Student: I want to learn what makes a nanobody better against one bacterial protein, a DUF4145 domain-containing protein.
The target's sequence: MELHEVYASLEKDLLNQSEIELVLLKGHLILEQAINQHLLRYIDHEKNLDSLSLMFAKKVDLLNALEGSKPNVWQEYTPYIKRINKIRNKLAHQLNFDDYHDELKSWACDVIGYTPKTLNSHTTYRNTVAKAFCFLVGFLLGVCEARKEAAGI
The starting nanobody, our first reference: QVQLVESGGGLVQAGDSLRLSCAASGRTYIIFASAWFRQAPGKEREFVAAIFGRRGRTYYADSVRGRFTISKDNAKNTVNLRMNSLKSEDTAIYYCAAGGGDDDYYYSQANKYQYWGQGTQVTVSS

Predicted complex (target, then binder):
């Protein structure tokens, strides 16, 4: 998937999605594509990355091993990437994970850096979760672009 | 793409305070670094202040440290510069700048920032 296609998926598939469970599941898939774009800075072709058959958590660990020594923006967001993966894993493996809403709300507010006044309304809750995915995806894609450019100073 | 619009400039007297605001629109989720630069007549553009990341690590030019404060409001997608104890040498056009950079090593370099506003005039009279 090309970089511009990840942005398009974010805007087309996530920001317009009405169901919270689909926002979570699709947001997590788009987040993985953003992580893949970072890993492709180190791996020649997407086919070679795919052949490693890495699960999401292993991709985050690998990227952290390659990138995680920088004392700034990357270290700020890695904990939030790990938290949403745990929440998604619980939902994907349990038919009745009923308390994920509180965890998801807390995660989303921590990511965006504020708590909306009407967070408990369905629309605000969904929008807040979608916005949190936008920040993480935008961070990963923006970091990928900036590091390519900075290396050319 | 991202658009930046500055506001809050004007004419003030030395010793006064002023608050500049920079509103971002468009793909604002790609912005992880914001800065203010300024350019006085006949001079090169110079760095004023920067703010990086969600938690807001801040950097200041020596000439403004202790007098100016950069901050951001994530809910409004705005970056603000509060300028206290203004001096005549602070007279300049102030530009808002933004970028997606992950490394704050080059925070004072204009080429770090991909998006720029049109500028707002600040004039400090004696």
């Amino acid at each position: 998937m090309e970089l511009h296609e990840v942005y398009a998926s974010l805007e087309k598939d996530l920001l317009n999605q009405s169901e919270i469970e689909l926002v979570l599941l699709k947001g997590h898939l788009i987040l993985e594509q953003a992580i893949n774009q970072h890993l492709l800075r180190y791996i020649d072709h997407e086919k070679n990355l795919d052949s490693l058959s890495l699960m999401f958590a292993k991709k985050v660990d690998l990227l952290n091993a390659l990138e995680g020594s920088k004392p700034n923006v990357w270290q700020e967001y890695t904990p939030y990437i790990k938290r949403i993966n745990k929440i998604r894993n619980k939902l994907a493996h349990q038919l009745n994970f009923d308390d994920y809403h509180d965890e998801l709300k807390s995660w989303a507010c921590d990511v965006i850096g504020y708590t909306p006044k009407t967070l408990n309304s369905h629309t605000t809750y969904r929008n807040t979760v979608a916005k949190a995915f936008c920040f993480l995806v935008g961070f990963l894609l923006g970091v990928c672009e900036a590091r390519k450019e900075a290396a050319g100073i | 793409q991202v658009q930046l619009v500055e506001s809050g400039g004007g004419l003030v007297q030395a010793g006064d305070s002023l608050r500049l605001s920079c509103a971002a629109s468009g793909r604002t989720y790609i912005i992880f670094a914001s800065a203010w630069f300024r350019q006085a007549p006949g001079k090169e553009r110079e760095f004023v202040a920067a703010i990086f990341g969600r938690r807001g690590r801040t950097y200041y030019a020596d000439s403004v440290r202790g007098r100016f404060t950069i901050s951001k409001d994530n809910a409004k997608n705005t970056v603000n510069l509060r300028m206290n104890s203004l001096k005549s040498e602070d007279t300049a056009i102030y530009y808002c700048a933004a970028g997606g950079g992950d490394d704050d090593y080059y925070y004072s370099q204009a080429n770090k920032y991909q998006y720029w506003g049109q500028g707002t005039q600040v004039t400090v009279s004696s």
Where does the nanobody sit?

Tutor: Mostly against the target's helices, with numbering running straight along each chain. In CDR1, the binder's Arg27 pairs with the target's Glu11, Tyr29 packs on Tyr7, Leu10 and Cys134 and hydrogen-bonds to Glu11, Ile30 touches Tyr7, and Phe32 meets Tyr77, Phe135, Gly138 and Phe139. In CDR2, Arg54, Arg55 and Arg57 gather around Glu76 and Tyr77. All of this, structures and outcomes alike, is computed; no experiment has tested it.

Student: Take CDR2 first. Is this binder improved by p.Arg54Lys?

Tutor: It appears not; predicted binding stays about the same, and so does the reference. Arg54 packs on the target's Tyr77 and Val111 and hydrogen-bonds to the backbone of Asp110. Lys54 does all that and also touches Tyr80. One long, positively charged side chain replaces another, which probably explains the small effect.

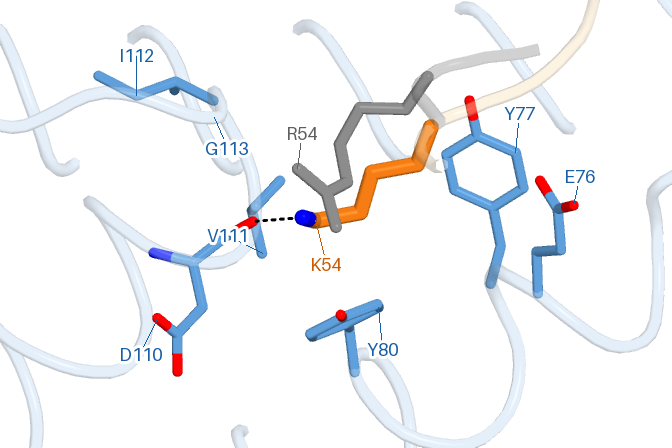
Close-up of p.Arg54Lys, with the old side chain in gray, the new one in orange and target residues including Tyr77, Asp110 and Val111 in blue. These views use one predicted model apiece and draw its polar contacts as dashes; the text counts only contacts that most of the models share.

Student: Would p.Tyr29Ile, in CDR1, hurt how this binder sticks to the target?

Tutor: Yes, it's predicted to hurt badly, so this mutant is set aside. Tyr29 packs on the target's Tyr7, Leu10 and Cys134 and hydrogen-bonds to Glu11. Isoleucine has neither the aromatic ring nor the hydroxyl, a likely cause. The model can't place the mutant with confidence, so its new contacts can't be read.

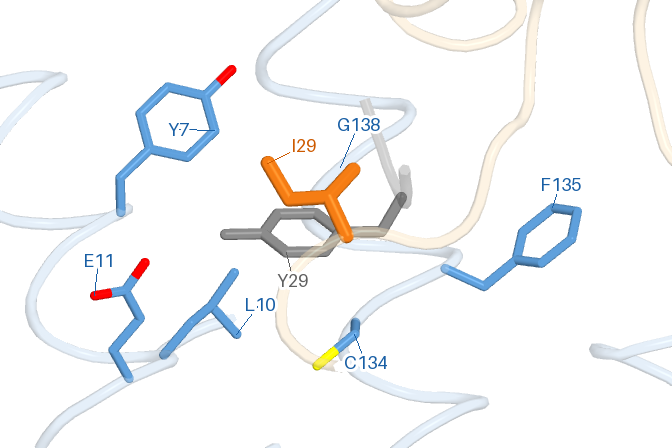
Close-up of p.Tyr29Ile near the target's Tyr7, Leu10, Glu11 and Cys134.

Student: After p.Arg54Ile, does the binder bind the target more or less avidly?

Tutor: More avidly, according to the prediction, and this mutant becomes the reference. Arg54's hydrogen bond to the backbone of the target's Asp110 goes, while Ile54 packs on Tyr77 and Tyr80. Lys54 reaches Tyr80 too, so that contact alone can't be the reason; a nonpolar side chain may simply suit these tyrosines better than a charged one. Nearby, the binder's Asn74 also gains contacts with Ile112 and Tyr114.

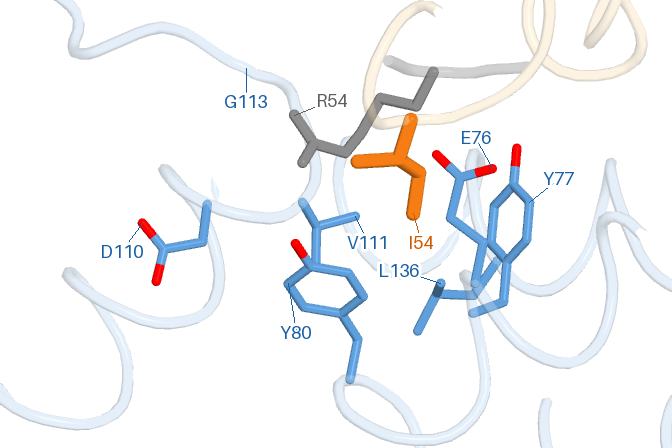
Close-up of p.Arg54Ile near the target's Tyr77, Tyr80 and Val111.

Student: My supervisor wants this checked: is the p.Tyr105Trp version, changed in CDR3, a better binder than the reference?

Tutor: No, they're predicted to be on par, and the reference stays. Neither Tyr105 nor Trp105 makes a steady contact with the target. A larger aromatic ring presumably matters little where there is nothing for it to press against.

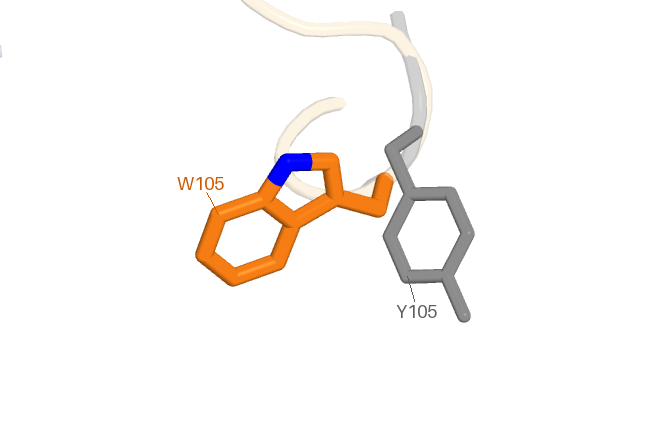
Close-up of p.Tyr105Trp, where no target residue lies close enough to be drawn.

Student: Is p.Gly100Arg, also in CDR3, bad news for binding?

Tutor: No, it's good news: a large predicted improvement, and the new reference. Gly100 has no side chain to offer, only a backbone hydrogen bond with the target's Val143. Arg100 gives that up but packs on Gly142 and forms salt bridges with Glu145 and Glu149. Positive charge meeting two negative charges is the likely source of the gain.

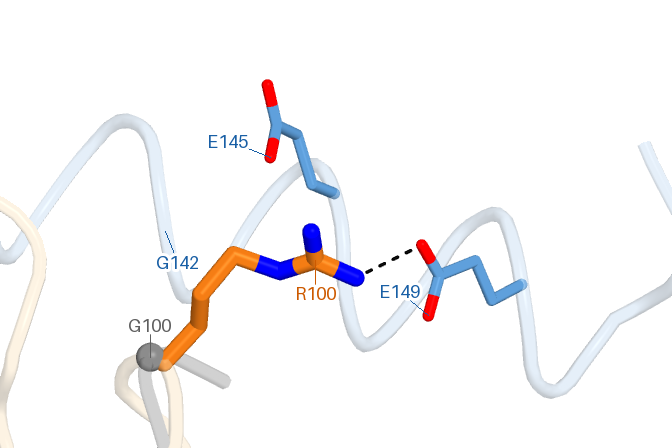
Close-up of p.Gly100Arg near the target's Gly142, Glu145 and Glu149.

Student: If p.Gly101Thr, right next door, were adopted, would it be worth keeping for binding purposes?

Tutor: No, binding is predicted to decline with it, so the reference keeps Gly101. The glycine lightly brushes the target's Phe139, Gly142, Val143 and Ala146; Thr101 keeps only a faint touch on Ala146. The bulkier side chain may not fit as closely there.

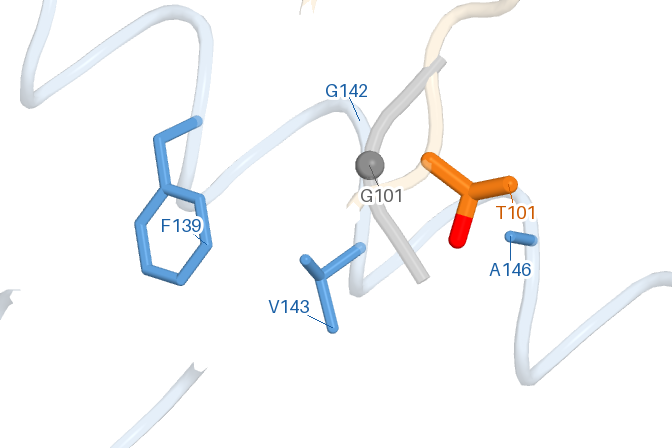
Close-up of p.Gly101Thr near the target's Phe139, Gly142, Val143 and Ala146.

Student: Back at position 54, is the binder improved by p.Ile54Thr?

Tutor: It appears not; predicted binding worsens, and Ile54 stays. In the current reference, Ile54 packs on the target's Tyr77, Tyr80 and Val111. Thr54 gains a hydrogen bond to Glu76 but packs only on Tyr77. That polar contact probably doesn't repay the lost nonpolar ones.

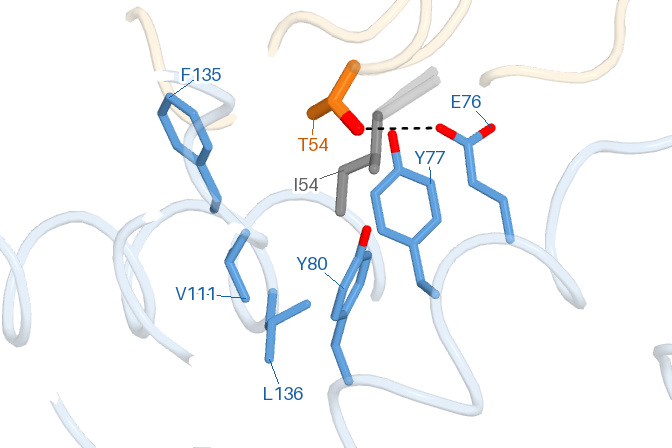
Close-up of p.Ile54Thr near the target's Glu76, Tyr77, Tyr80 and Val111.

Student: Would p.Tyr29Leu hurt how the binder sticks to the target?

Tutor: Yes, severely, by the prediction, and the reference keeps Tyr29. That tyrosine now packs on the target's Tyr7, Leu10, Glu11, Cys134 and Gly138, with its hydrogen bond to Glu11. Leu29 packs only on Lys131 and Cys134. Being nonpolar is apparently not enough without the ring and hydroxyl.

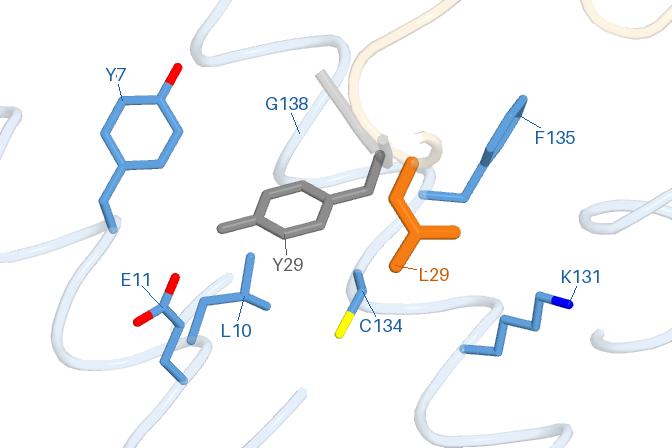
Close-up of p.Tyr29Leu near the target's Tyr7, Leu10, Glu11, Lys131 and Cys134.

Student: After p.Arg55Asn in CDR2, does the binder bind more or less avidly?

Tutor: Apparently neither; predicted binding looks unchanged, and the reference stands. Arg55 packs on the target's Glu76. Asn55 does as well, adding a backbone hydrogen bond to it. The arginine's charge seems to contribute little here.

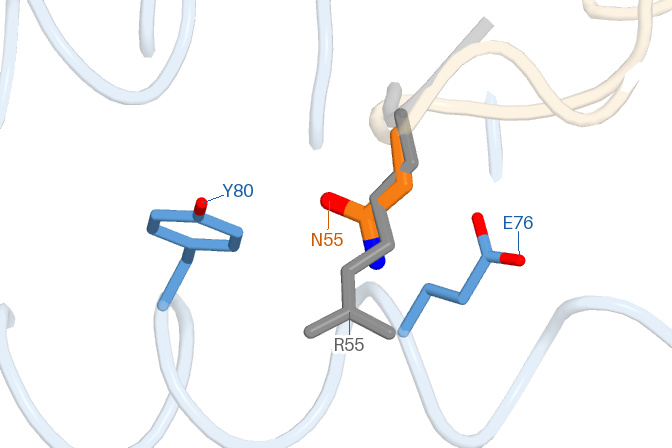
Close-up of p.Arg55Asn near the target's Glu76 and Tyr80.

Student: Another one for my supervisor: is the p.Ile30Phe version, in CDR1, a better binder than the reference?

Tutor: No, it's predicted to be a poorer binder, and it isn't carried forward. Both Ile30 and Phe30 pack on the target's Tyr7. With phenylalanine, though, neighbouring Arg27 loses its contact with Tyr7, and Tyr29 loses its packing on Glu11. The larger ring may be disturbing its neighbours.

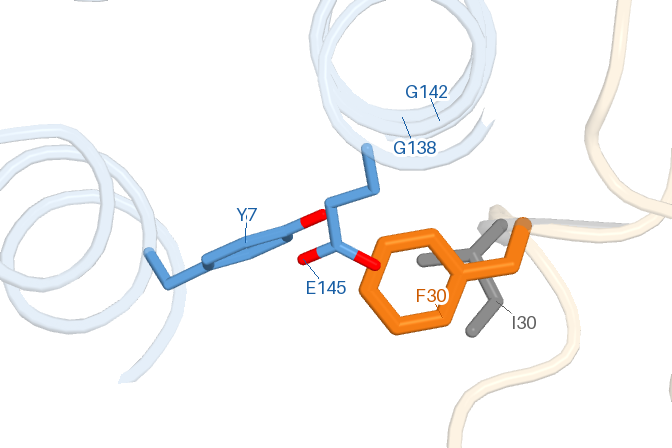
Close-up of p.Ile30Phe near the target's Tyr7, Gly138, Gly142 and Glu145.

Student: Is p.Arg27Trp, in the same loop, bad news for binding?

Tutor: Neither good nor bad; the prediction puts it level with the reference, which is kept. Arg27 packs on the target's Tyr7 and forms a salt bridge with Glu11. Trp27 can't form that bridge, but packs on Tyr7, Ala8, Leu10 and Cys134. Broad aromatic contact may offset the lost charge pairing.

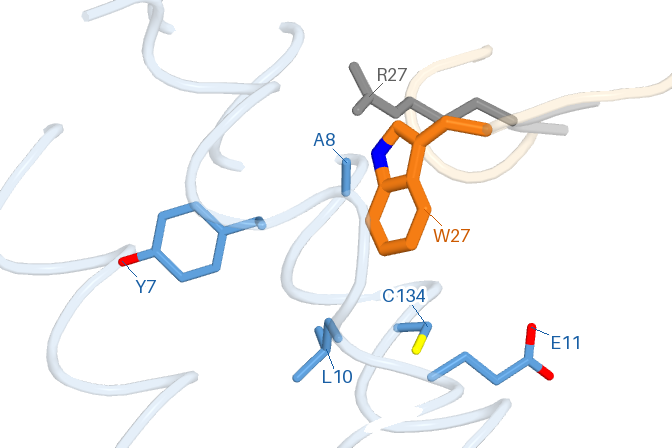
Close-up of p.Arg27Trp near the target's Tyr7, Ala8, Leu10, Glu11 and Cys134.

Student: If p.Arg27Asn were adopted instead, would it be worth keeping?

Tutor: No, predicted binding declines steeply with it, and Arg27 remains. Asn27 merely grazes the target's Glu11: the salt bridge is gone, and so is the packing on Tyr7. Asparagine is small and uncharged, so it presumably can't replace arginine's charge or tryptophan's surface.

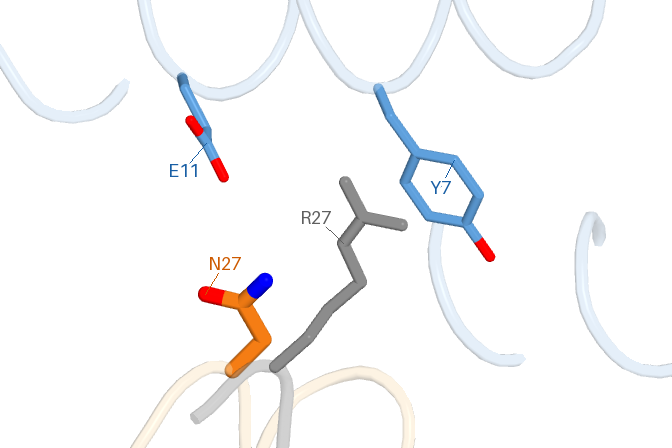
Close-up of p.Arg27Asn near the target's Tyr7 and Glu11.

Student: Is the binder improved by p.Gly53Asn, in CDR2?

Tutor: It appears not; binding is predicted to worsen, so the reference is unchanged. Gly53 and Asn53 both touch the target's Glu76 and Tyr77 only lightly. Next door, Ile54 loses its backbone hydrogen bond to Tyr77, which may contribute, but the contacts don't fully explain the result.

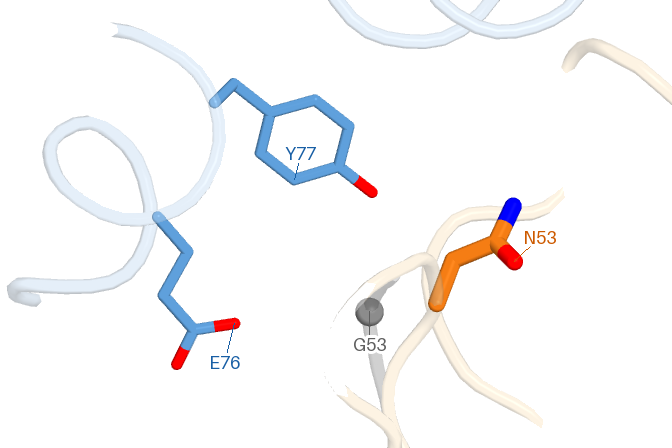
Close-up of p.Gly53Asn near the target's Glu76 and Tyr77.

Student: Would p.Ile30Val hurt how this binder sticks to the target?

Tutor: No, likely no real effect, by the prediction, and the reference keeps Ile30. Valine packs on the target's Tyr7 just as isoleucine does. It is slightly smaller but still nonpolar, which seems to be enough here.

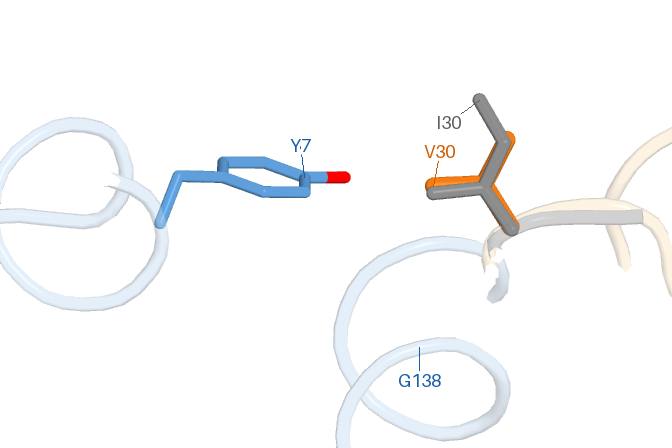
Close-up of p.Ile30Val near the target's Tyr7 and Gly138.

Student: After p.Ile54Val, does the binder bind more or less avidly?

Tutor: Less avidly, the prediction suggests, so Ile54 holds its place. Val54 gains a backbone hydrogen bond to the target's Glu76 and still packs on Tyr77, but no longer on Tyr80 or Val111. The shorter side chain probably fills less of the space.

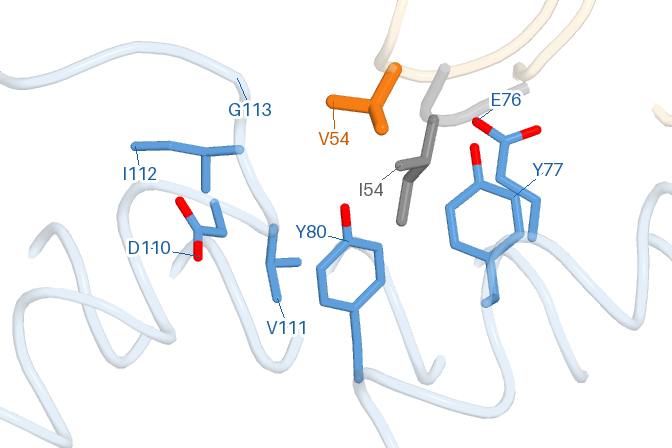
Close-up of p.Ile54Val near the target's Glu76, Tyr77, Tyr80 and Val111.

Student: And is the p.Ile54Pro version a better binder than the reference?

Tutor: No, it's a poorer one in the prediction, and it is dropped. Pro54 packs on the target's Tyr77 and Phe135, but loses Tyr80, Val111 and the backbone hydrogen bond to Tyr77. Threonine and valine also give up Tyr80 and Val111, so those contacts plausibly matter.

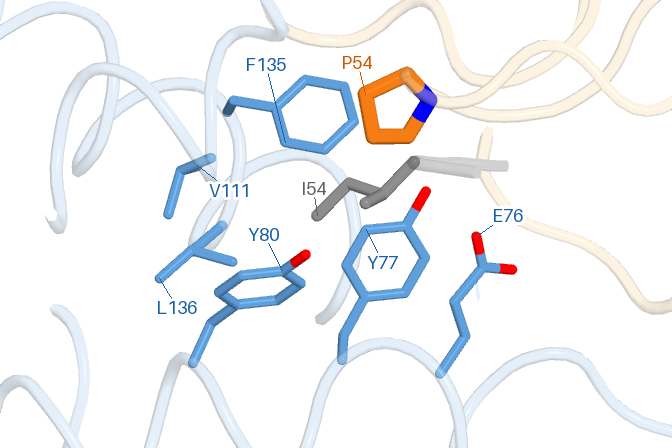
Close-up of p.Ile54Pro near the target's Tyr77, Tyr80, Val111 and Phe135.

Student: Is p.Tyr29Thr bad news for binding?

Tutor: Yes, very bad news, as modelled, and the reference keeps its tyrosine. Thr29 has a hydroxyl but no ring. It only skims the target's Cys134, Phe135, Gly138 and Phe139, and the hydrogen bond to Glu11 disappears. The side chain is probably too small to replace tyrosine.

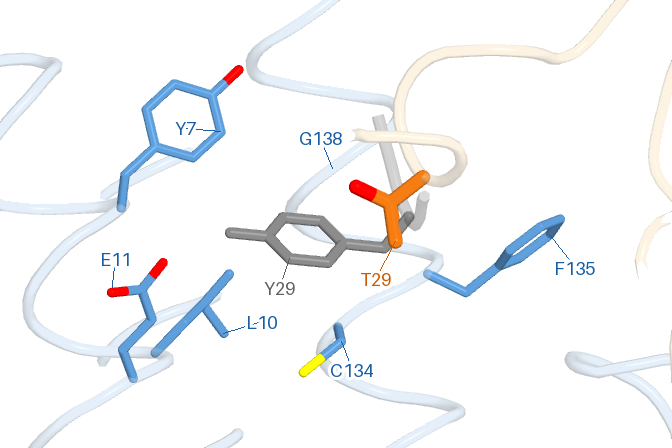
Close-up of p.Tyr29Thr near the target's Tyr7, Leu10, Glu11 and Cys134.

Student: If p.Phe32His, in CDR1, were adopted, would it be worth keeping?

Tutor: Yes, predicted binding improves with it, and it becomes the reference. Phe32 packs on the target's Val73, Tyr77 and Phe139. His32 gives up Val73, keeps the other two and adds Phe135, with hydrogen bonds to Tyr77 and to the backbones of Phe135 and Phe139. Histidine is aromatic yet polar, so it can probably both pack and hydrogen-bond here.

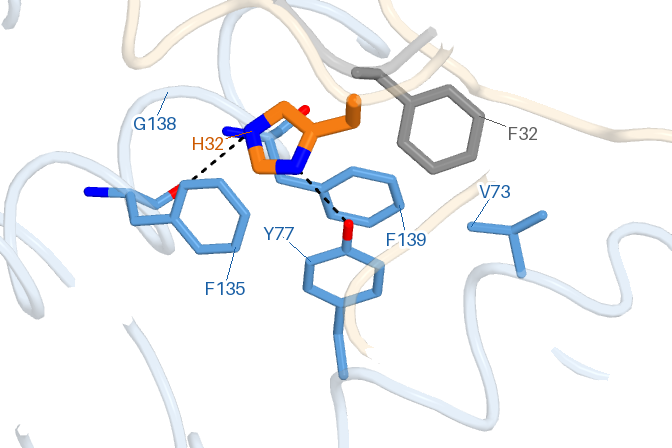
Close-up of p.Phe32His near the target's Val73, Tyr77, Phe135 and Phe139.

Student: Which design is the best overall, then?

Tutor: That last mutant, which carries p.Phe32His + p.Arg54Ile + p.Gly100Arg and is predicted to bind far better than the starting nanobody.
The best design's sequence: QVQLVESGGGLVQAGDSLRLSCAASGRTYIIHASAWFRQAPGKEREFVAAIFGIRGRTYYADSVRGRFTISKDNAKNTVNLRMNSLKSEDTAIYYCAAGRGDDDYYYSQANKYQYWGQGTQVTVSS

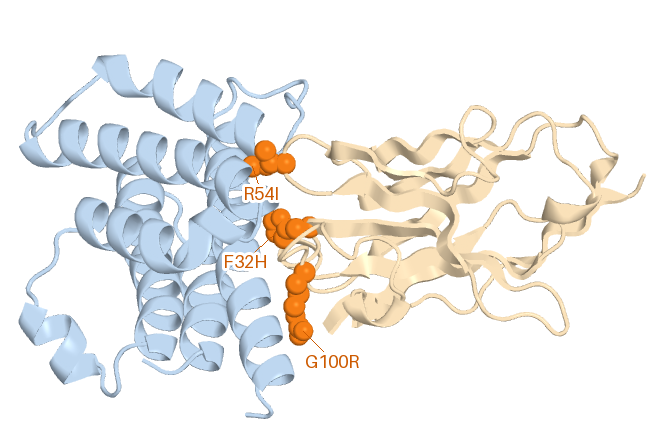
The whole final complex, with the target in pale blue, the binder in pale orange and the side chains that differ from the start as orange spheres.

Student: What does this target want from a binder?

Tutor: At position 29 the predictions favor tyrosine, with its ring and hydroxyl together: isoleucine, leucine and threonine all fare far worse. Position 27 needs either a positive charge facing the target's Glu11 or a broad aromatic surface, not a small polar residue. Position 30 suits a modest nonpolar side chain, valine or isoleucine, rather than phenylalanine. At position 32, an aromatic side chain that can also hydrogen-bond does better than a purely nonpolar one.

Student: And the other two loops?

Tutor: Position 54 favors isoleucine, which covers the target's Tyr77, Tyr80 and Val111; threonine, valine and proline all lose ground. Position 100 favors arginine, facing Glu145 and Glu149. Glycine looks best left alone at 53 and 101, though only one replacement was tried at each, and the reason at 53 is unclear. Positions 55 and 105 tolerate the single change tried at each. Arg57, beside Glu76, and Asp102, paired with the target's Arg147, look useful in the final model, but neither was varied, so their importance remains a guess.